User: The target is the response regulator receiver protein from Puia.

Target sequence: MDINILAVGREAAILQVVERLINSHEGWHATIATTEQEAINAFKAKPYTIVFVCAGFSAQEEENLRQRLTQLDAAVVVTRHFGGGSGLLENEILGILATK

Starting minibinder sequence: SKLYRKMLYNMVSGQEDDLEELADSVPEKDRKIYKKLLKDLKKLLKMKNAKKVAKKYIKLFQKYIKKMKDPRVKRILSYYLESFKEFIKKMGSQ

Co-folded model of the target and the binder:
Amino acid sequence: MDINILAVGREAAILQVVERLINSHEGWHATIATTEQEAINAFKAKPYTIVFVCAGFSAQEEENLRQRLTQLDAAVVVTRHFGGGSGLLENEILGILATK
Amino acid sequence: SKLYRKMLYNMVSGQEDDLEELADSVPEKDRKIYKKLLKDLKKLLKMKNAKKVAKKYIKLFQKYIKKMKDPRVKRILSYYLESFKEFIKKMGSQ
Repeated sequence: MDINILAVGREAAILQVVERLINSHEGWHATIATTEQEAINAFKAKPYTIVFVCAGFSAQEEENLRQRLTQLDAAVVVTRHFGGGSGLLENEILGILATK
Repeated sequence: SKLYRKMLYNMVSGQEDDLEELADSVPEKDRKIYKKLLKDLKKLLKMKNAKKVAKKYIKLFQKYIKKMKDPRVKRILSYYLESFKEFIKKMGSQ
């Protein structure tokens, strides 16, 4: 089953790493957003299972985004991405999917 | 504690891999120092005392953030340092 994952942040280099890692996995599809409004626009355009909040967003911006996105889709998981390479990202995603 | 050690080394290794991928985007003025950071991170992965690795990791990033000239490189390294600190805090509470 294919899933859409949205990565939101202000550091393009970090977003590119996250995008590559997600897209390297069959069935996972990354979309990148660099602002809250861009993220909301992307979220309205198609369903997302996971939203990663990446570098450049504060804890308050993360919480604001979580509130807005969960109002649009109560099933979405919004979480902060802490880095750590492909093995840690894959485990984070698989762990989230296991809770569904 | 073997689980803690495994997760710590996976975190450090993963961040080192990310930083190595980003090396081509580092401005020339910081490249030599950035490569030293990567070498020092690889040395940390060879150490056997997990508590010392965690403390040295934090000191290492603080040192190199201060030495970098480019503000964007500083922000990226600061992001990885803060992510590591939160990881360690979470692991210490278990």

Advisor: Every structure and outcome here comes from a computed prediction, not a measurement.

User: Round 1 gives the binder R75Q and S83R, both in helix 4. What happens?

Advisor: The starting design has no reliable placement on the target, so neither original residue has assignable contacts. The pair is predicted to be damaging. The variant cannot be placed either, leaving the cause unknown.

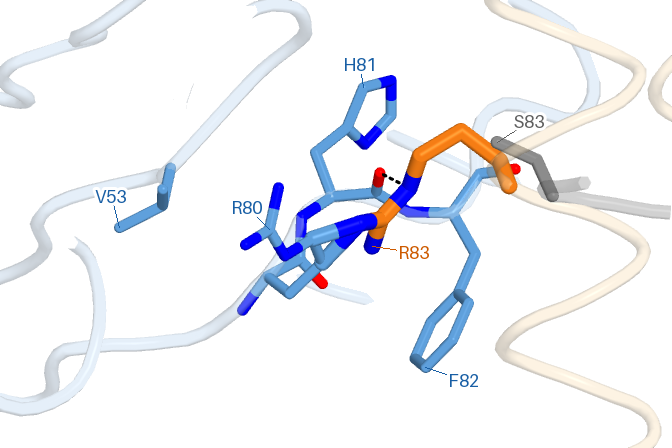
S83R near target V53, R80, H81 and F82, with the old side chain gray, the new one orange and target residues blue. Only one of the repeated predictions is pictured each time, with dashes for its possible hydrogen bonds; the text counts only contacts that most of the models share.

User: What about E21N, in helix 1, for round 2?

Advisor: Binder E21 has no established partner. This mutation is predicted to diminish binding. There is still no dependable pose to explain why, and the starting design remains the running best.

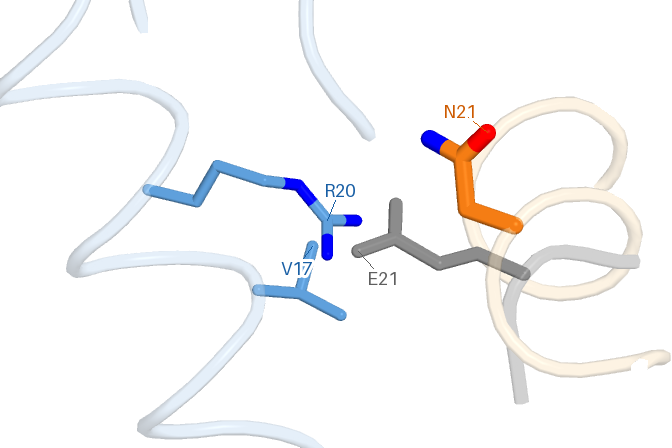
E21N beside target V17 and R20.

User: Round 3 combines Q15Y in helix 1 with Y80W in helix 4.

Advisor: The contacts of both old residues are unknown. The larger aromatic side chains are predicted to be harmful together. The docking stays uncertain, and neither is kept.

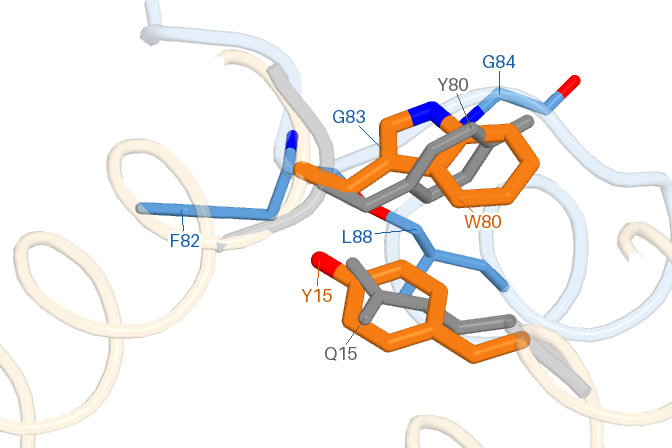
Q15Y and Y80W near target F82, G83, G84 and L88, with the old binder overlaid on the new pose.

User: And Y79T, in helix 4, for round 4?

Advisor: Binder Y79 has no defined contacts. With threonine, the modelled interface improves, making this the running best. A credible pose appears, with T79 resting against target I14 and A55. A small, branched side chain probably fits where tyrosine is too bulky.

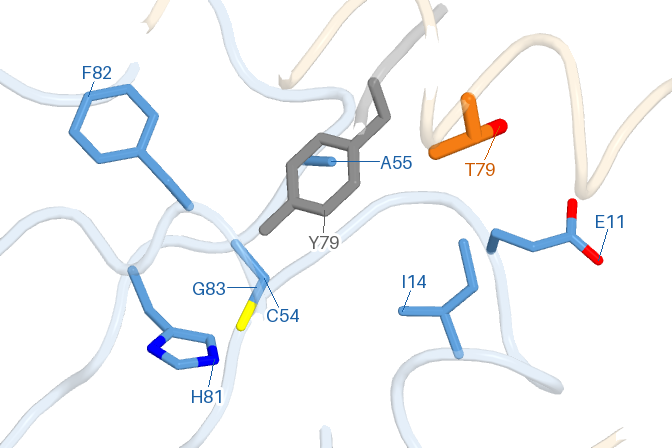
Y79T among target E11, I14, A55 and F82.

User: Round 5 tries D18P and E21N in helix 1.

Advisor: Binder D18 touches target G84 and hydrogen-bonds to its backbone, while E21 contacts target V17 and forms a salt bridge with R20. The pair is predicted to be severely damaging and is dropped. The pose becomes unreliable. Proline may distort the helix, and both carboxylates are gone, but these effects cannot be separated.

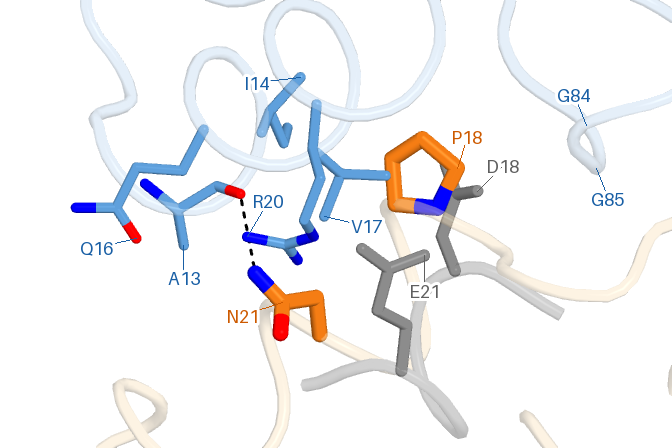
D18P and E21N near target V17, R20, G84 and G85.

User: Round 6 pairs E21T with S83G.

Advisor: Binder E21 again meets target V17 and R20, and S83 hydrogen-bonds to the backbone of target F82. Together the mutations are predicted to boost binding greatly, and both enter the running best. The new residues make only light contact: binder T21 with target V17 and R20, binder G83 with target A55 and F82. Elsewhere, binder N10 gains contact with target G87, M11 with target G83, and D17 hydrogen-bonds to target S86. Smaller residues may let both helices settle more snugly, though neither can be credited alone.

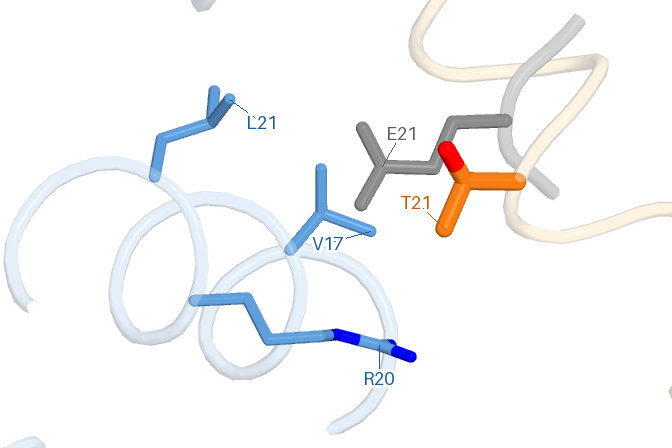
E21T beside target V17, R20 and L21.

User: What do Q15N and the helix 4 mutation E86F do in round 7?

Advisor: Binder Q15 grazes target G84, while E86 forms a salt bridge with target R80 and leans on F82. The modelled interface deteriorates sharply. N15 hydrogen-bonds to the target's G84 backbone and F86 lies against target R80 and F82, but the salt bridge disappears, as do the recently gained binder N10 and D17 contacts. Losing the charge pair plausibly contributes.

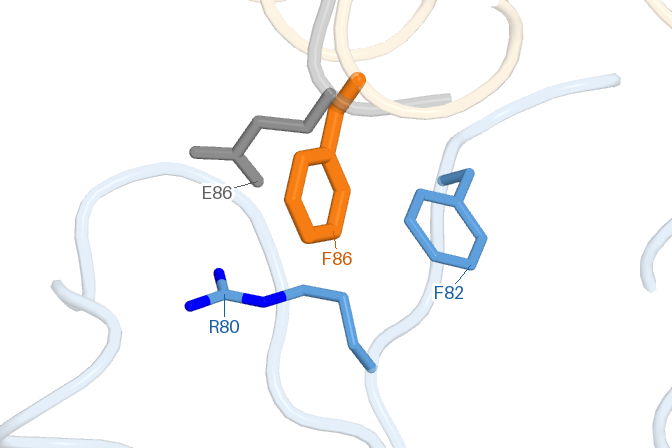
E86F with target R80 and F82.

User: Round 8 changes two neighbours, with T79S and Y80I.

Advisor: Binder T79 sits against target E11, I14 and A55, and Y80 also covers I14. This combination is predicted to be very harmful. The binder shifts, with S79 hydrogen-bonding to the backbone of target G56 and I80 finding no lasting partner. Removing threonine's methyl group and the aromatic ring likely undoes the packing around target I14.

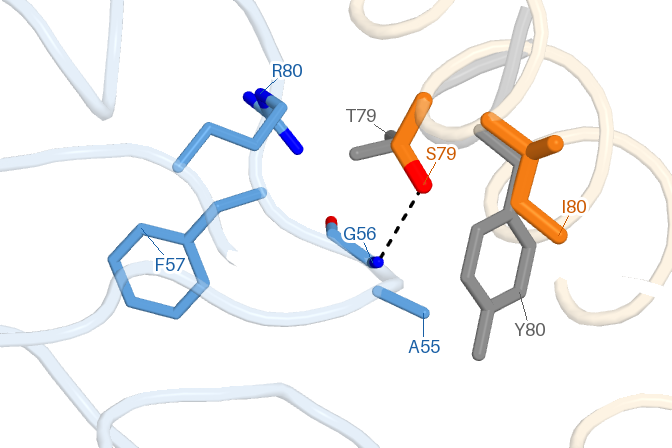
T79S and Y80I near target A55, G56, F57 and R80, with the old binder overlaid on the new pose.

User: Round 9 brings N10F in helix 1 and F87P in helix 4.

Advisor: Binder N10 touches target G87, and F87 rests on target F82. The mutations are predicted to diminish binding greatly, so the round 6 design stays the running best. No trustworthy pose remains. Proline removes an aromatic contact and may disrupt helix 4, although N10F could also contribute.

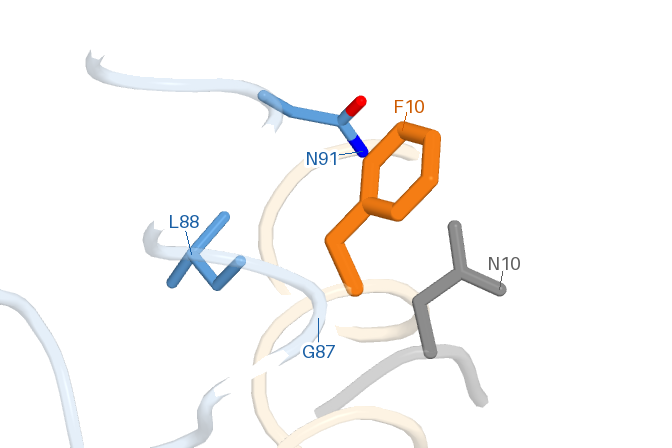
N10F near target G87, L88 and N91.

User: How about D17T and T21L, both in helix 1, for round 10?

Advisor: Binder D17 hydrogen-bonds to target S86, and T21 brushes target V17 and R20. The pair is predicted to be advantageous and joins the running best. T17 now nestles against target S86, while the leucine lightly reaches target V17, R20, L21 and S86. Binder Q15 and D18 gain hydrogen bonds to the target backbone at G84 and S86, respectively, though N10 leaves target G87. The less polar pair may seat helix 1 better along this glycine-rich stretch.

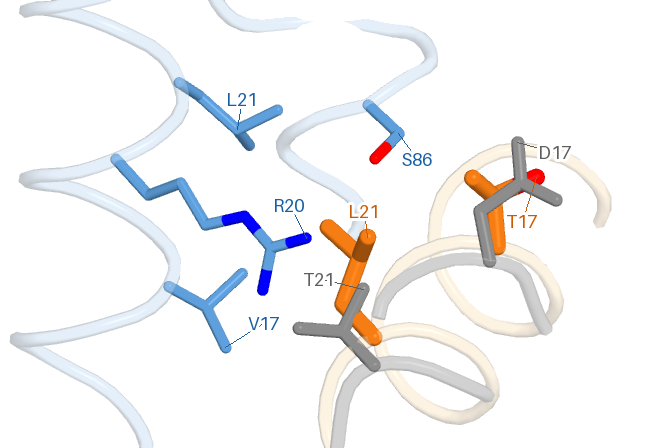
T21L and D17T with target V17, R20, L21 and S86.

User: Round 11 makes the single mutation T17E.

Advisor: Binder T17 lies against target S86. Glutamate is predicted to be harmful, even though it touches target G85 and hydrogen-bonds to both the side chain and backbone of S86. Meanwhile, binder D18 loses its bond to that backbone, and Q15 switches from target G84 to F82. The longer acid may compete with its neighbour, so new hydrogen bonds need not mean a net gain.

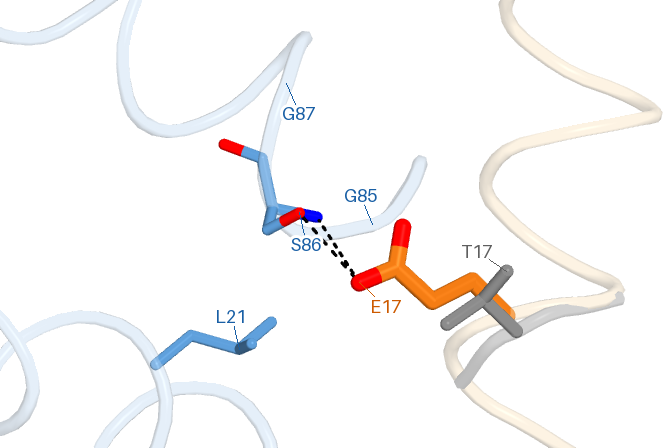
T17E near target L21, G85, S86 and G87.

User: What follows from L21T and F87Y in round 12?

Advisor: Binder L21 skims target V17, R20, L21 and S86, and F87 contacts target F82. Here the modelled interface deteriorates. Y87 keeps target F82 and adds L88, but T21 only grazes target V17. Losing leucine's reach may matter, as may placing a hydroxyl on a hydrophobic patch.

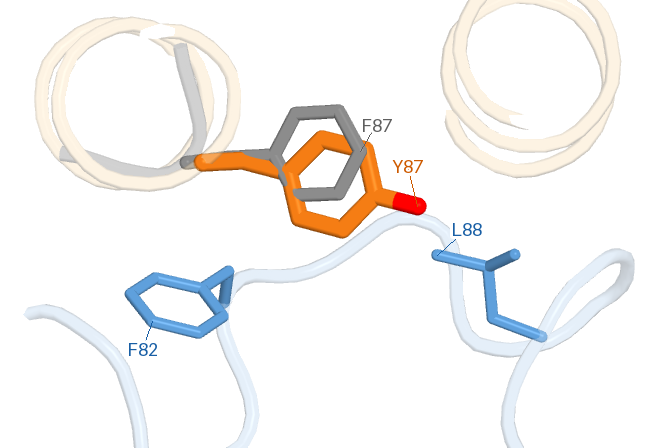
F87Y beside target F82 and L88.

User: Round 13 puts M11F and D18M into helix 1.

Advisor: Binder M11 lies across target F82, G83 and L88. D18 touches target V17 and G84, and hydrogen-bonds to the G85 and S86 backbone and the S86 side chain. Replacing both is predicted to be highly damaging, and the binder can no longer be placed reliably. Methionine cannot reproduce aspartate's hydrogen bonds, and a rigid ring may fit poorly at position 11.

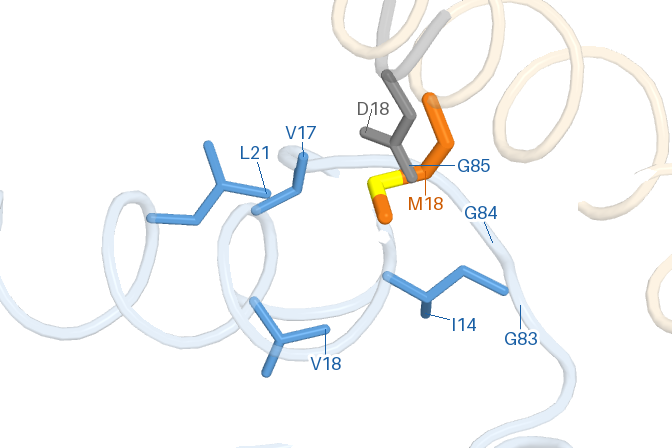
D18M among target I14, V17, G84 and G85.

User: Round 14 tries D18M with Y57F, in helix 3.

Advisor: Binder D18 holds the target's G84 to S86 stretch, whereas Y57 has no consistent target contact. The modelled interface deteriorates drastically, again without a dependable pose. D18M is common to both rounds and is the likelier cause, although it is not tested alone.

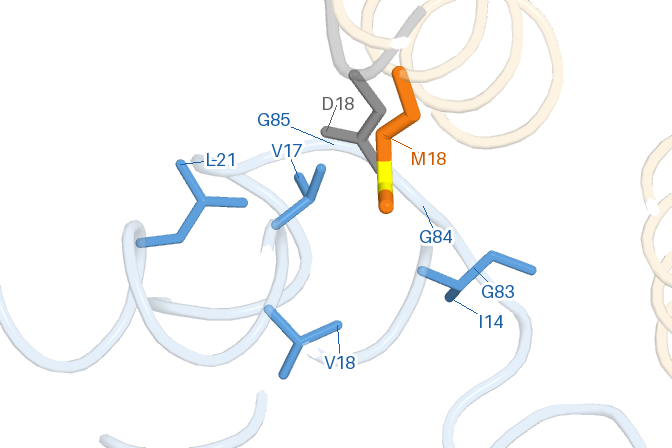
D18M near target V17, V18, L21 and G83 to G85.

User: And L21W with R75K in round 15?

Advisor: Binder L21 makes glancing contacts around target V17 and R20, while R75 lies along target E11 in a salt bridge. The pair is predicted to diminish binding substantially. W21 presses on target V17 and R20, and K75 keeps the salt bridge without the packing. Binder Q15 and D18 lose contacts with target G84, and T17 with target S86, suggesting that tryptophan pushes helix 1 out of position.

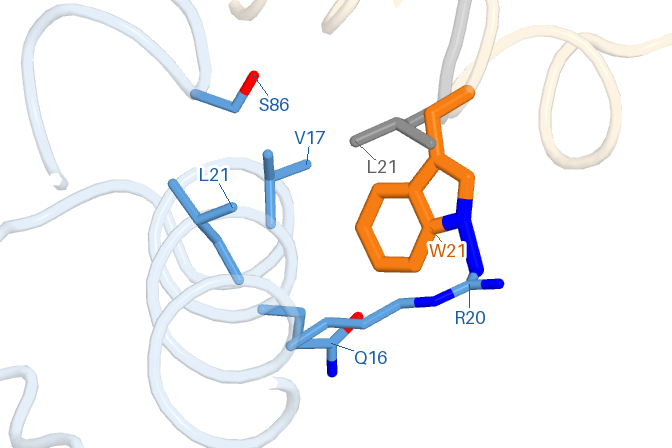
L21W near target V17, R20, L21 and S86.

User: Round 16 introduces D18Y and F87H.

Advisor: Binder D18 bonds to target G85 and S86, and F87 sits on target F82. These mutations are predicted to be strongly harmful. In a shifted pose, Y18 contacts target I14 and G83 and hydrogen-bonds to H81 and the G84 backbone. H87 retains target F82, but binder M11 loses target G83 and L88. Tyrosine may be too large for aspartate's site.

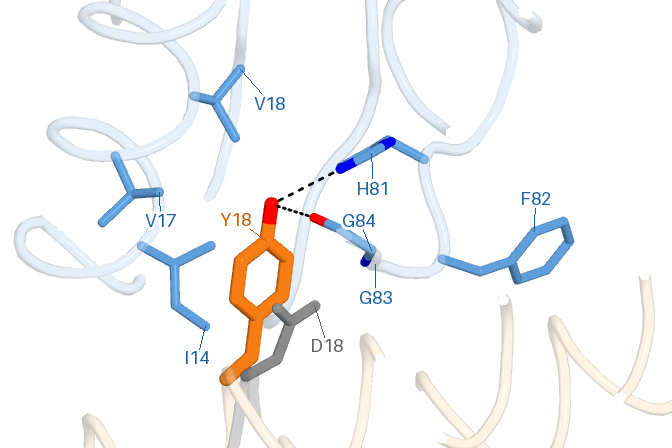
D18Y near target I14, H81, G83 and G84, with the old binder overlaid on the new pose.

User: What about M11T and G83N in round 17?

Advisor: Binder M11 spans target F82, G83 and L88, while the binder's own G83 just reaches target A55 and F82. The combination is predicted to be very damaging and leaves the docking unresolved. Threonine may be too short to replace methionine, and asparagine may crowd the gap that glycine leaves.

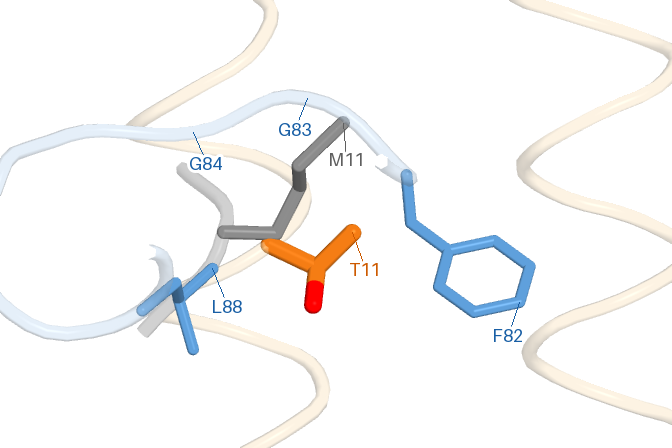
M11T near target F82, G83, G84 and L88.

User: Round 18 combines Q15L and F87Y.

Advisor: Binder Q15 hydrogen-bonds to the backbone of target G84, and F87 meets target F82. The modelled interface deteriorates markedly. Y87 stays on target F82, but L15 has no stable partner, the pose moves, and binder M11 and T17 lose contacts. Leucine's side chain cannot hydrogen-bond, which may loosen helix 1, though F87Y could share responsibility.

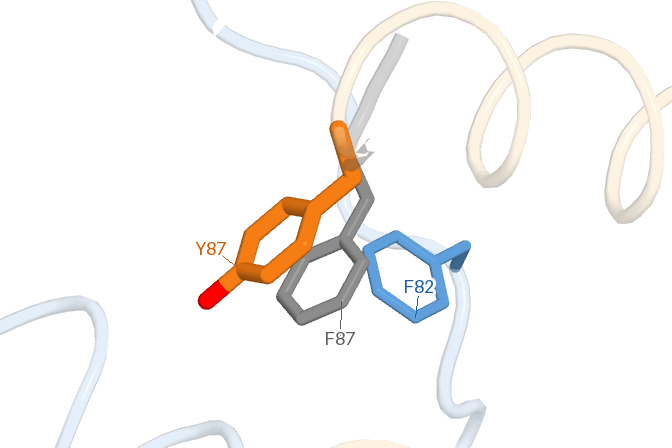
F87Y beside target F82, with the old binder overlaid on the new pose.

User: Which design is best overall?

Advisor: The round 10 design, carrying D17T, E21L, Y79T and S83G relative to the start. Together these are predicted to boost binding greatly, and the interface is modelled with confidence.

Its sequence is: SKLYRKMLYNMVSGQETDLELLADSVPEKDRKIYKKLLKDLKKLLKMKNAKKVAKKYIKLFQKYIKKMKDPRVKRILSTYLEGFKEFIKKMGSQ

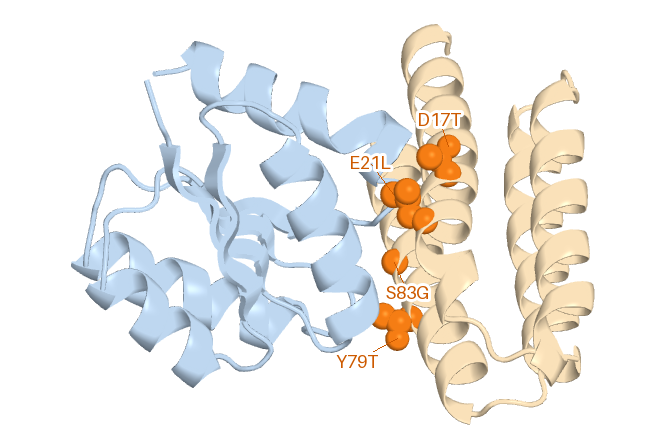
The whole final complex, with the target pale blue, the binder pale orange and side chains that differ from the start as orange spheres.

User: What does this target want from a binder?

Advisor: The predictions favor two helices that combine hydrogen bonds to the target backbone with hydrophobic packing, although most mutations come in pairs, so individual preferences are inferences.

On binder helix 1, they favor the compact acid D18 bonding to target G85 and S86, polar Q15 reaching the target's G84 backbone, and neutral T17 against target S86. Flexible, hydrophobic M11 covers target F82, G83 and L88, while binder L22 rests on target A13 and V17, with a medium-sized leucine beside it at position 21.

On helix 4, they favor small, branched T79 against target I14 and A55, hydrophobic I76 and Y80 around the same I14, and glycine at binder position 83. Binder F87 and K90 lie against target F82, and salt bridges join binder R75 to target E11 and binder E86 to target R80.

The predictions disfavor tyrosine at binder position 79 and glutamate at 17. With less certainty, they also argue against replacing D18 or M11, putting proline in either helix, adding bulk at 21 or 83, trimming the side chains at 79 and 80, and giving up the E86 salt bridge.